Interviewer: The starting design is an 88-residue minibinder against octopus profilin. How does it sit on its target?

Target: MNSLAFAPASHYHQNSSWKKWLEHLLKNFKNLELREAGLVLHSGLTLSRSKGFKITNKELQHIGNCFCDPTIELISLNGITYCIKVFTPTQLVAFNGARYVVISKTQSMFIILLCSSPKKSRALSDWLKIAASKIIDPQP

Starting binder: MEELIDYFYERYKAYRRENGLAVATREEFAALFREYVADEGEAILRLSPEEILEDLLVRAAAANMYKFFMGGSVEEYLRELRAVKRQR

Predicted structure:
Amino acid sequence: MNSLAFAPASHYHQNSSWKKWLEHLLKNFKNLELREAGLVLHSGLTLSRSKGFKITNKELQHIGNCFCDPTIELISLNGITYCIKVFTPTQLVAFNGARYVVISKTQSMFIILLCSSPKKSRALSDWLKIAASKIIDPQP
Amino acid sequence: MEELIDYFYERYKAYRRENGLAVATREEFAALFREYVADEGEAILRLSPEEILEDLLVRAAAANMYKFFMGGSVEEYLRELRAVKRQR
């Protein structure tokens, strides 16, 4: 039995909680086929990531540009190109066939989720929008 | 409606237990189920029981994550979710 599934912290803790947050997220959203996740500061520092999560500085800068320039239609993650289908100032959802990426932008970081169940993308993106709005951002 | 909730709740519980994940109460699951039915409307009639279960598993996982990380309730999660839907 995994005691962490419903043994909630009453609020997020900065650095020590992010690894637990990601581990729980990946386990709990297994039925969404959530494959990789990363918490990356706007500055480029990765706070936490799943084992297979990779992003270059160039890819990260481009993602940041997307939130400032709504004419950009494509992002790249680990060399794979995704087409942006949903965009707001704080969240984008981008697709490449059976894969999709949900990225929420908080005041200090990007929360990046990589999944392979596209028809479930709305449920994941809605949840992440709520979660991101309640995260106490780490200070630089 | 109660019979459908019981049908899906038993299968939801089996899935969660098989995967070592915590199980919501029947009351919590029922609230999630009712929200799902309201969201889908008549479109639910075109879905198989397996498709409905998949959707419910996703919604229940989302509510579980909210409770785990925010210390909140399913009712609070559903309020937040409705607010997100209104912004669309």

Designer: All the structures and binding effects here are computed, not measured. The binder's helix 4 supplies most of the interface. Its Ala61, Ala62, Met65, Phe68 and Phe69 meet a largely aromatic patch that includes the target's Trp21, His24, Phe29 and Trp127. Helix 5 covers the target's Ile130, and binder Arg16 reaches from helix 1 to hydrogen bond with target Asn28. The binder's Asp55, Glu80 and Arg88 form salt bridges with the target's Lys120, Lys134 and Asp126, respectively.

Interviewer: Each mutant is compared with the parent, meaning the best design so far. What does L81Q do, in helix 5?

Designer: It ranks lower. Leucine rests against the target's Asp126 and Ile130, while glutamine only grazes Ile130. A polar amide is probably a poorer cover for that hydrophobic side chain.

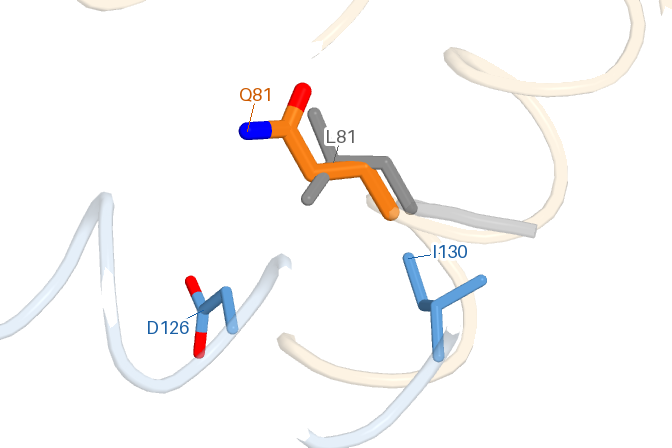
L81Q near target Asp126 and Ile130, with the old side chain gray, the new one orange and target residues blue. Dashes in these pictures mark polar contacts in a single prediction; a bond that most other predictions lack is treated as absent in the text.

Interviewer: And M70Q, in helix 4?

Designer: Predicted affinity is higher, so this becomes the parent. Methionine touches the target's Ala131 and Lys134, and glutamine keeps only Lys134. Elsewhere, binder Asn64 gains hydrogen bonds to target His24 and Asn28, while binder Leu57 loses a backbone hydrogen bond to target Asn31. A polar side chain may suit the charged lysine better, though the benefit could be indirect.

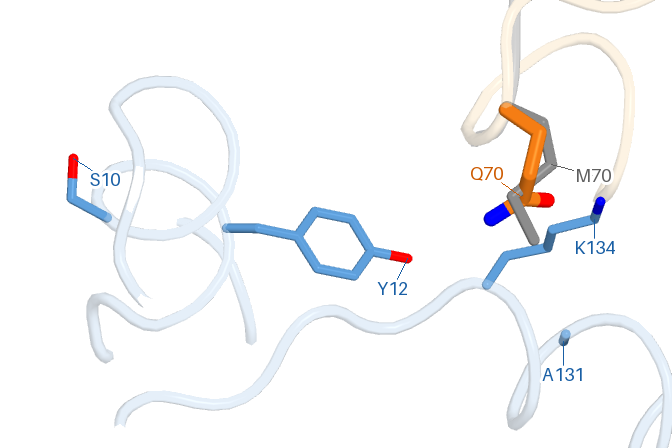
M70Q with the target's Ser10, Tyr12, Ala131 and Lys134.

Interviewer: What about Y66I, a turn back along that helix?

Designer: It is expected to hurt a great deal. Tyrosine lies against the target's Ile130, whereas isoleucine meets Ala131 and Lys134 instead. Binder Tyr77 also loses contact with target Trp127, which suggests that the ring at position 66 helps organize the surrounding packing.

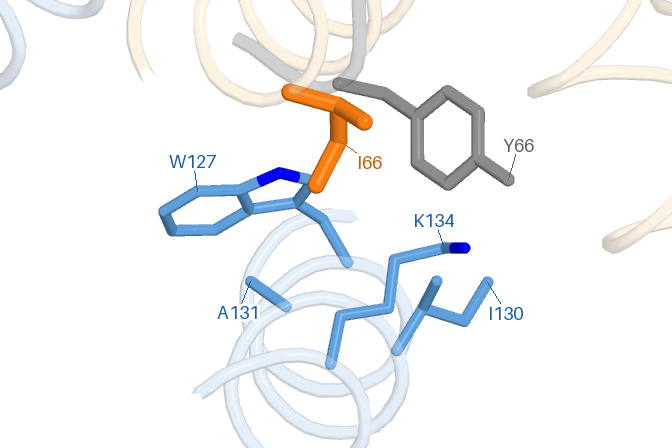
Y66I among the target's Trp127, Ile130, Ala131 and Lys134.

Interviewer: How does A61T fare, also in helix 4?

Designer: It ranks far lower. Alanine fits against the target's Asn28 and Phe29, with a backbone hydrogen bond to Asn28. The mutant cannot be placed reliably, so its contacts are unknown. My inference is that a branched side chain needs more room than this spot offers.

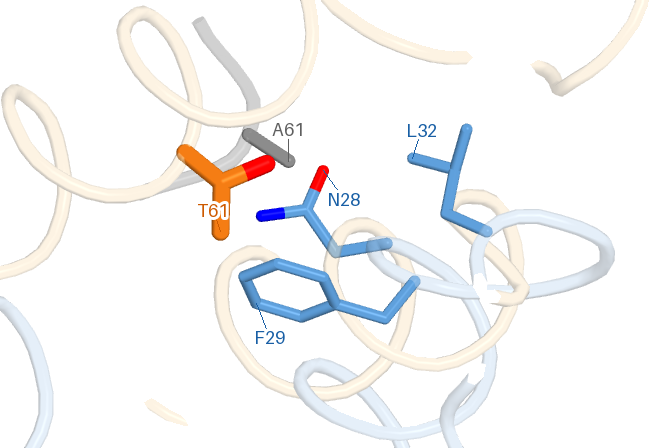
A61T laid onto the parent's pose, beside target Asn28, Phe29 and Leu32.

Interviewer: K85E reverses a charge in helix 5. What happens?

Designer: Predicted affinity is lower. The lysine makes only glancing contact with the target's Asp126, but glutamate puts a negative charge near that aspartate. Repulsion is the likely cost.

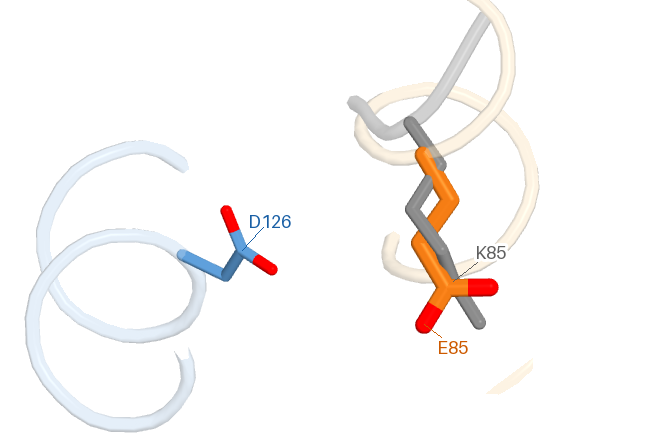
K85E beside the target's Asp126.

Interviewer: What does F68I do in helix 4?

Designer: That mutant ranks much lower. Phenylalanine leans on the target's His24, which isoleucine scarcely reaches. Target Asn28 also loses its backbone hydrogen bond with binder Ala61 and its packing with binder Asn64. The ring's reach and flat face seem to matter beyond simple hydrophobicity.

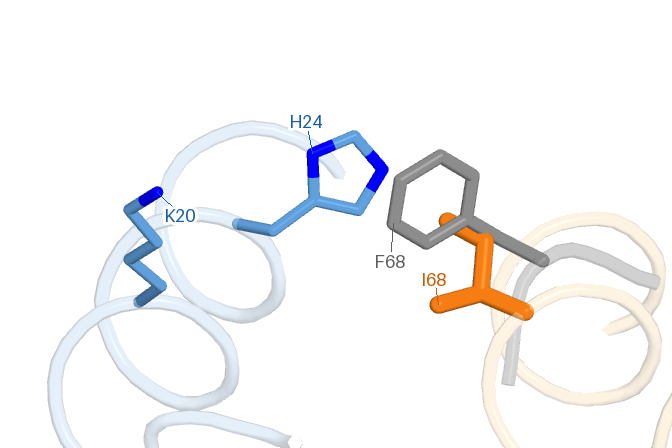
F68I with the target's Lys20 and His24.

Interviewer: And L57W, earlier in the same helix?

Designer: It is expected to hurt badly. In the parent, leucine makes a nonpolar contact with the target's Leu32. With tryptophan, the binder has no dependable predicted placement. The bulky indole may not fit, but there are no contacts to confirm that.

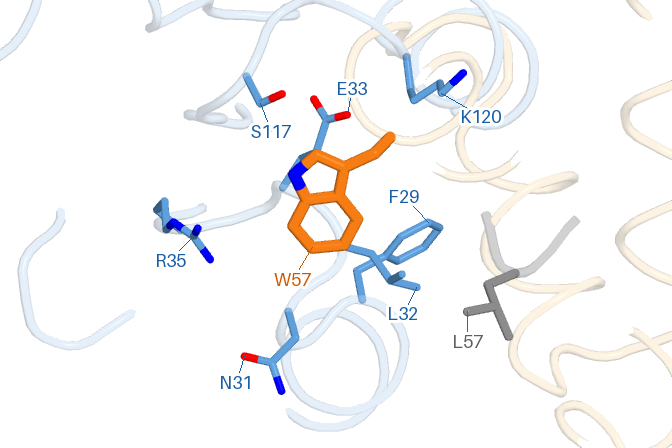
L57W overlaid on the parent's pose, near target residues including Phe29, Asn31, Leu32 and Glu33.

Interviewer: What about N64D, in the middle of helix 4?

Designer: It ranks higher, and the parent now carries M70Q/N64D. Like asparagine, aspartate hydrogen bonds to the target's His24 and Asn28 and sits against Asn28. Binder Val84 loses a contact with target Lys129, so the contacts alone don't explain the gain. A carboxylate may accept those same hydrogen bonds more strongly with almost no change in shape.

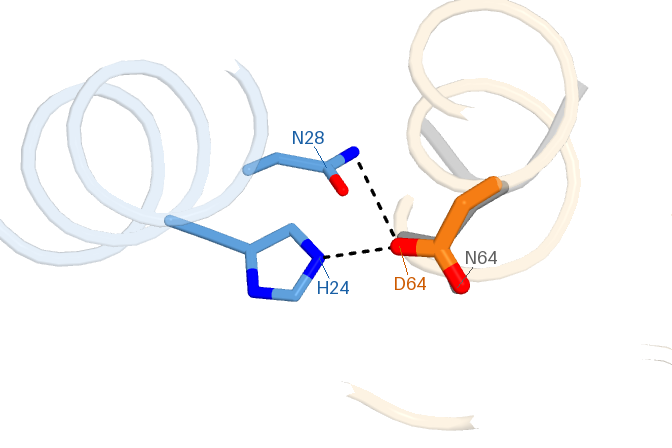
N64D beside the target's His24 and Asn28.

Interviewer: How does the loop mutation L47E compare?

Designer: Its predicted affinity is lower. Neither residue has a lasting contact with the target, so the effect is presumably indirect. The binder's Tyr15 loses its hydrogen bond to the backbone of target Lys30, and both Tyr15 and Leu57 come away from target Leu32. Added contacts from binder Val58 and Met65 apparently don't compensate.

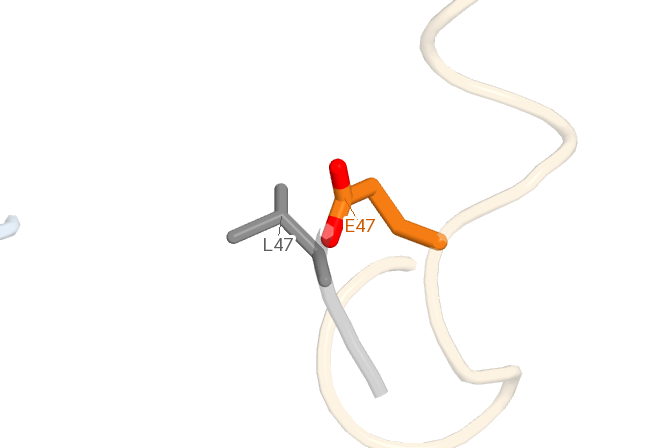
L47E, with no target residue near enough to draw.

Interviewer: Back in helix 4, what does M65Y do?

Designer: It ranks far below the parent. Methionine nestles among the target's Trp21, His24, Leu25, Asn28 and Trp127. Tyrosine keeps most of that and adds hydrogen bonding to Trp21, but leaves Asn28, and binder Asp64 loses its hydrogen bonds to target His24 and Asn28. A rigid ring probably disturbs a site that flexible methionine can adapt to.

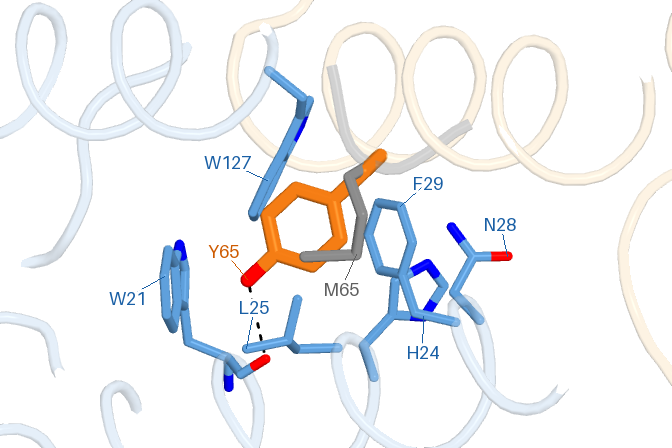
M65Y among target Trp21, His24, Leu25, Asn28, Phe29 and Trp127.

Interviewer: And A62F, a turn away?

Designer: Predicted affinity is much lower. Alanine touches the target's Trp127, and phenylalanine also reaches its Phe29, Leu32, Ala123 and Leu124. However, binder Tyr15 and Leu57 lose their hold around target Lys30 and Leu32. The ring may act as a wedge, making contacts locally while spoiling the wider fit.

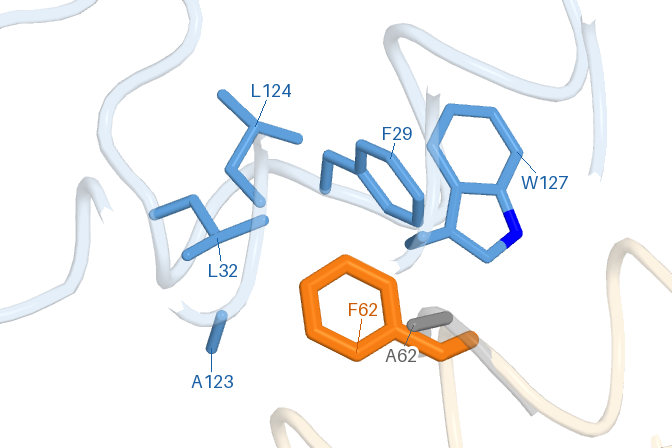
A62F with target Phe29, Leu32, Ala123, Leu124 and Trp127.

Interviewer: What is the prediction for R59Y, on the same helix?

Designer: It is expected to hurt. Both side chains only brush the target's Ala123, so the local contacts offer no explanation. Binder Glu54 gains a backbone hydrogen bond to target Asn31, and the same binder Tyr15 and Leu57 contacts disappear. Since that loss follows unrelated mutations, I would be cautious about calling it the cause.

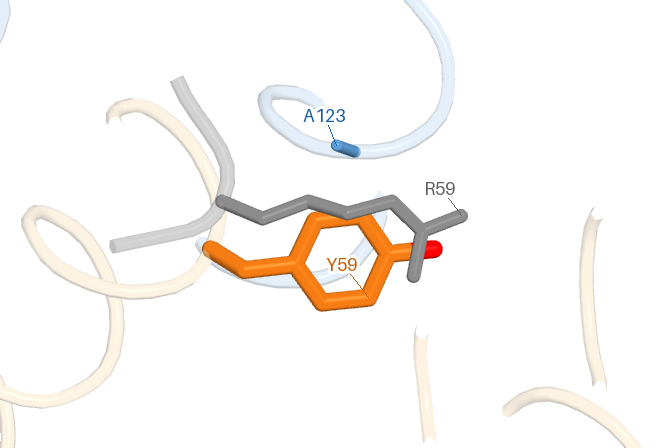
R59Y near the target's Ala123.

Interviewer: What about A61V?

Designer: It ranks far lower. Valine keeps alanine's contact with the target's Phe29 but loses the packing and backbone hydrogen bond with Asn28. The binder shifts, and its Arg16 also lets go of that asparagine. Both polar threonine and nonpolar valine fare poorly here, which points to size and branching.

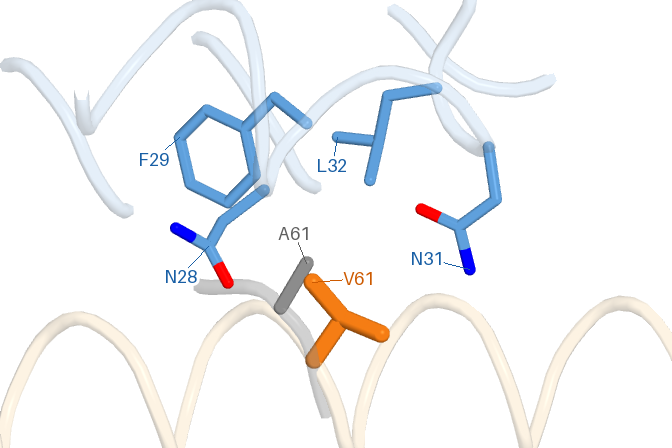
A61V with target Asn28, Phe29, Asn31 and Leu32.

Interviewer: How does V84F do in helix 5?

Designer: Predicted affinity is sharply lower. Valine sits against the target's Asp126 and Ile130. Phenylalanine trades Asp126 for Lys129 as the binder moves, and binder Tyr15 and Leu57 again leave target Leu32. The ring seems too large for the parent's arrangement.

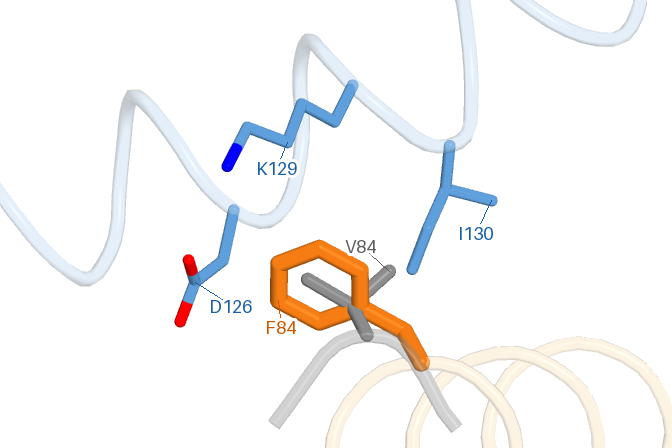
V84F beside target Asp126, Lys129 and Ile130.

Interviewer: And L53F, early in helix 4?

Designer: It ranks about level, and the parent is kept. Neither side chain consistently touches the target, which may be why the swap is tolerated. Binder Tyr15 loses contact with target Leu32 here too, so that loss alone appears to cost little.

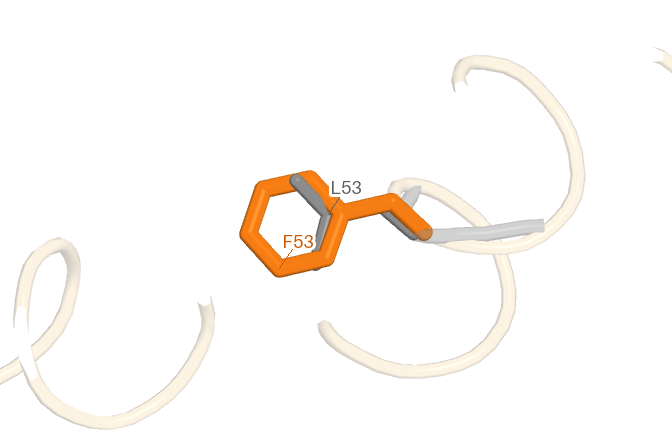
L53F, with no target residue close enough to show.

Interviewer: What happens with Q70V?

Designer: It is expected to hurt considerably. Valine touches the target's Lys134, as glutamine does. Binder Val58, Ala62 and Met65 gain contacts while Tyr15 and Leu57 lose theirs, which leaves the size of the drop unexplained. Glutamine outranks both methionine and valine in their respective comparisons, so polarity may help here. Valine is also less favorable in a helix.

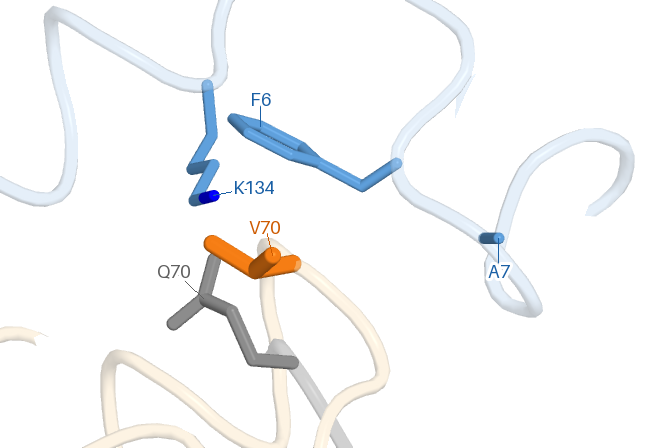
Q70V with the target's Phe6, Ala7 and Lys134.

Interviewer: What about E80Y, in helix 5?

Designer: That ranks much lower. Glutamate lies against the target's Ile130 and forms a salt bridge with its Lys134. Tyrosine keeps no stable target contact, and the binder settles differently. Its Phe68 and Phe69 pick up target Trp21 and Ile135, respectively, but this probably cannot replace the charge pair.

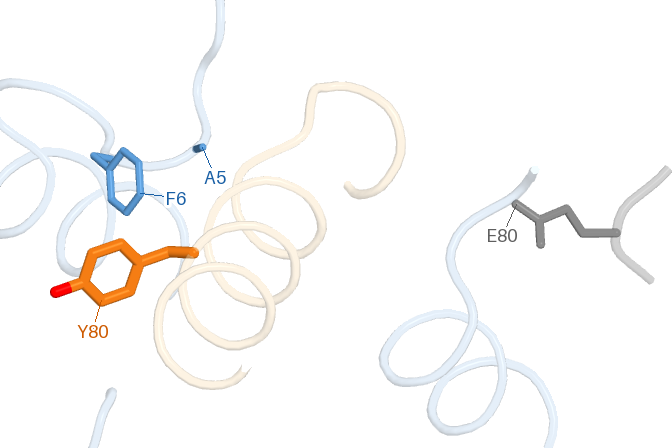
E80Y with the parent laid onto the new pose, near target Ala5 and Phe6.

Interviewer: And F69N, in helix 4?

Designer: Predicted affinity is lower. Phenylalanine contacts the target's Trp21 and His24. Asparagine stays against Trp21 and hydrogen bonds to it but loses His24, while binder Phe68 moves from target Lys20 to Trp21. The new bond seems to be worth less than a ring covering both aromatic neighbors.

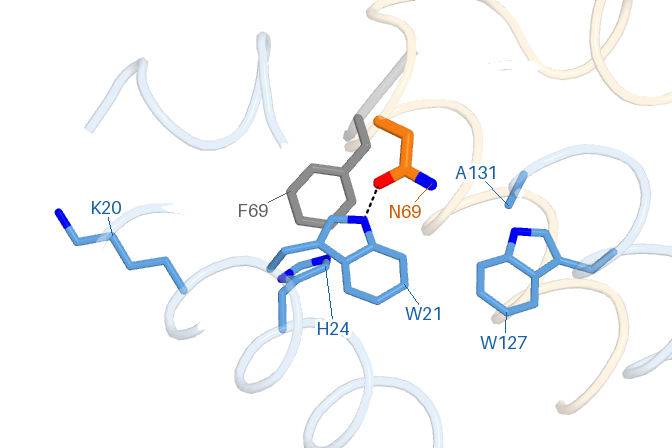
F69N among target Lys20, Trp21, His24, Trp127 and Ala131.

Interviewer: Which design comes out best overall?

Designer: M70Q/N64D. It ranks far higher than the starting design, and its interface is predicted with confidence.

Final binder: MEELIDYFYERYKAYRRENGLAVATREEFAALFREYVADEGEAILRLSPEEILEDLLVRAAAADMYKFFQGGSVEEYLRELRAVKRQR

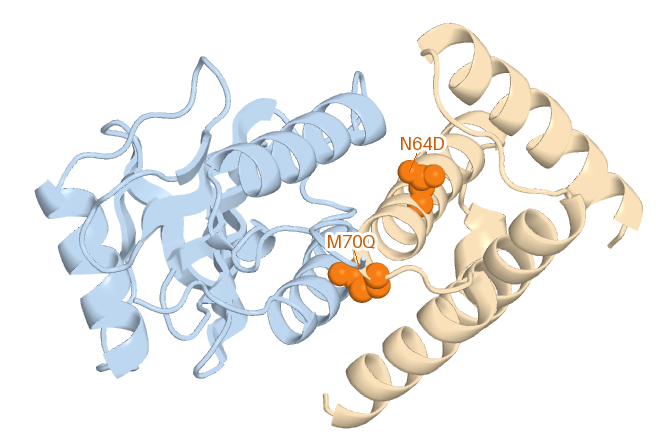
The whole final complex, with the target pale blue, the binder pale orange and the changed side chains, Asp64 and Gln70, as orange spheres.

Interviewer: So what does this target want from a binder?

Designer: The predictions favor a closely fitted nonpolar face on helix 4. That means small alanines at binder positions 61 and 62, facing the target's Phe29 and Trp127, leucine at 57 and flexible methionine at 65. Aromatic rings are favored at 66, against target Ile130, and at 68 and 69, around target His24 and Trp21. On helix 5, binder Leu81 and Val84 give target Ile130 a moderately sized aliphatic cover.

Among polar residues, they favor binder Asp64 bonding to target His24 and Asn28, and binder Gln70 and Glu80 beside target Lys134.

They disfavor extra bulk at binder positions 57, 61, 62, 65 and 84, smaller replacements for the interface rings, valine at 70, losing the salt bridge at 80, and negative charge near target Asp126. Binder Leu47 and Arg59 are also worth keeping despite little direct contact. An added contact or hydrogen bond is not enough to raise predicted affinity when the surrounding fit suffers.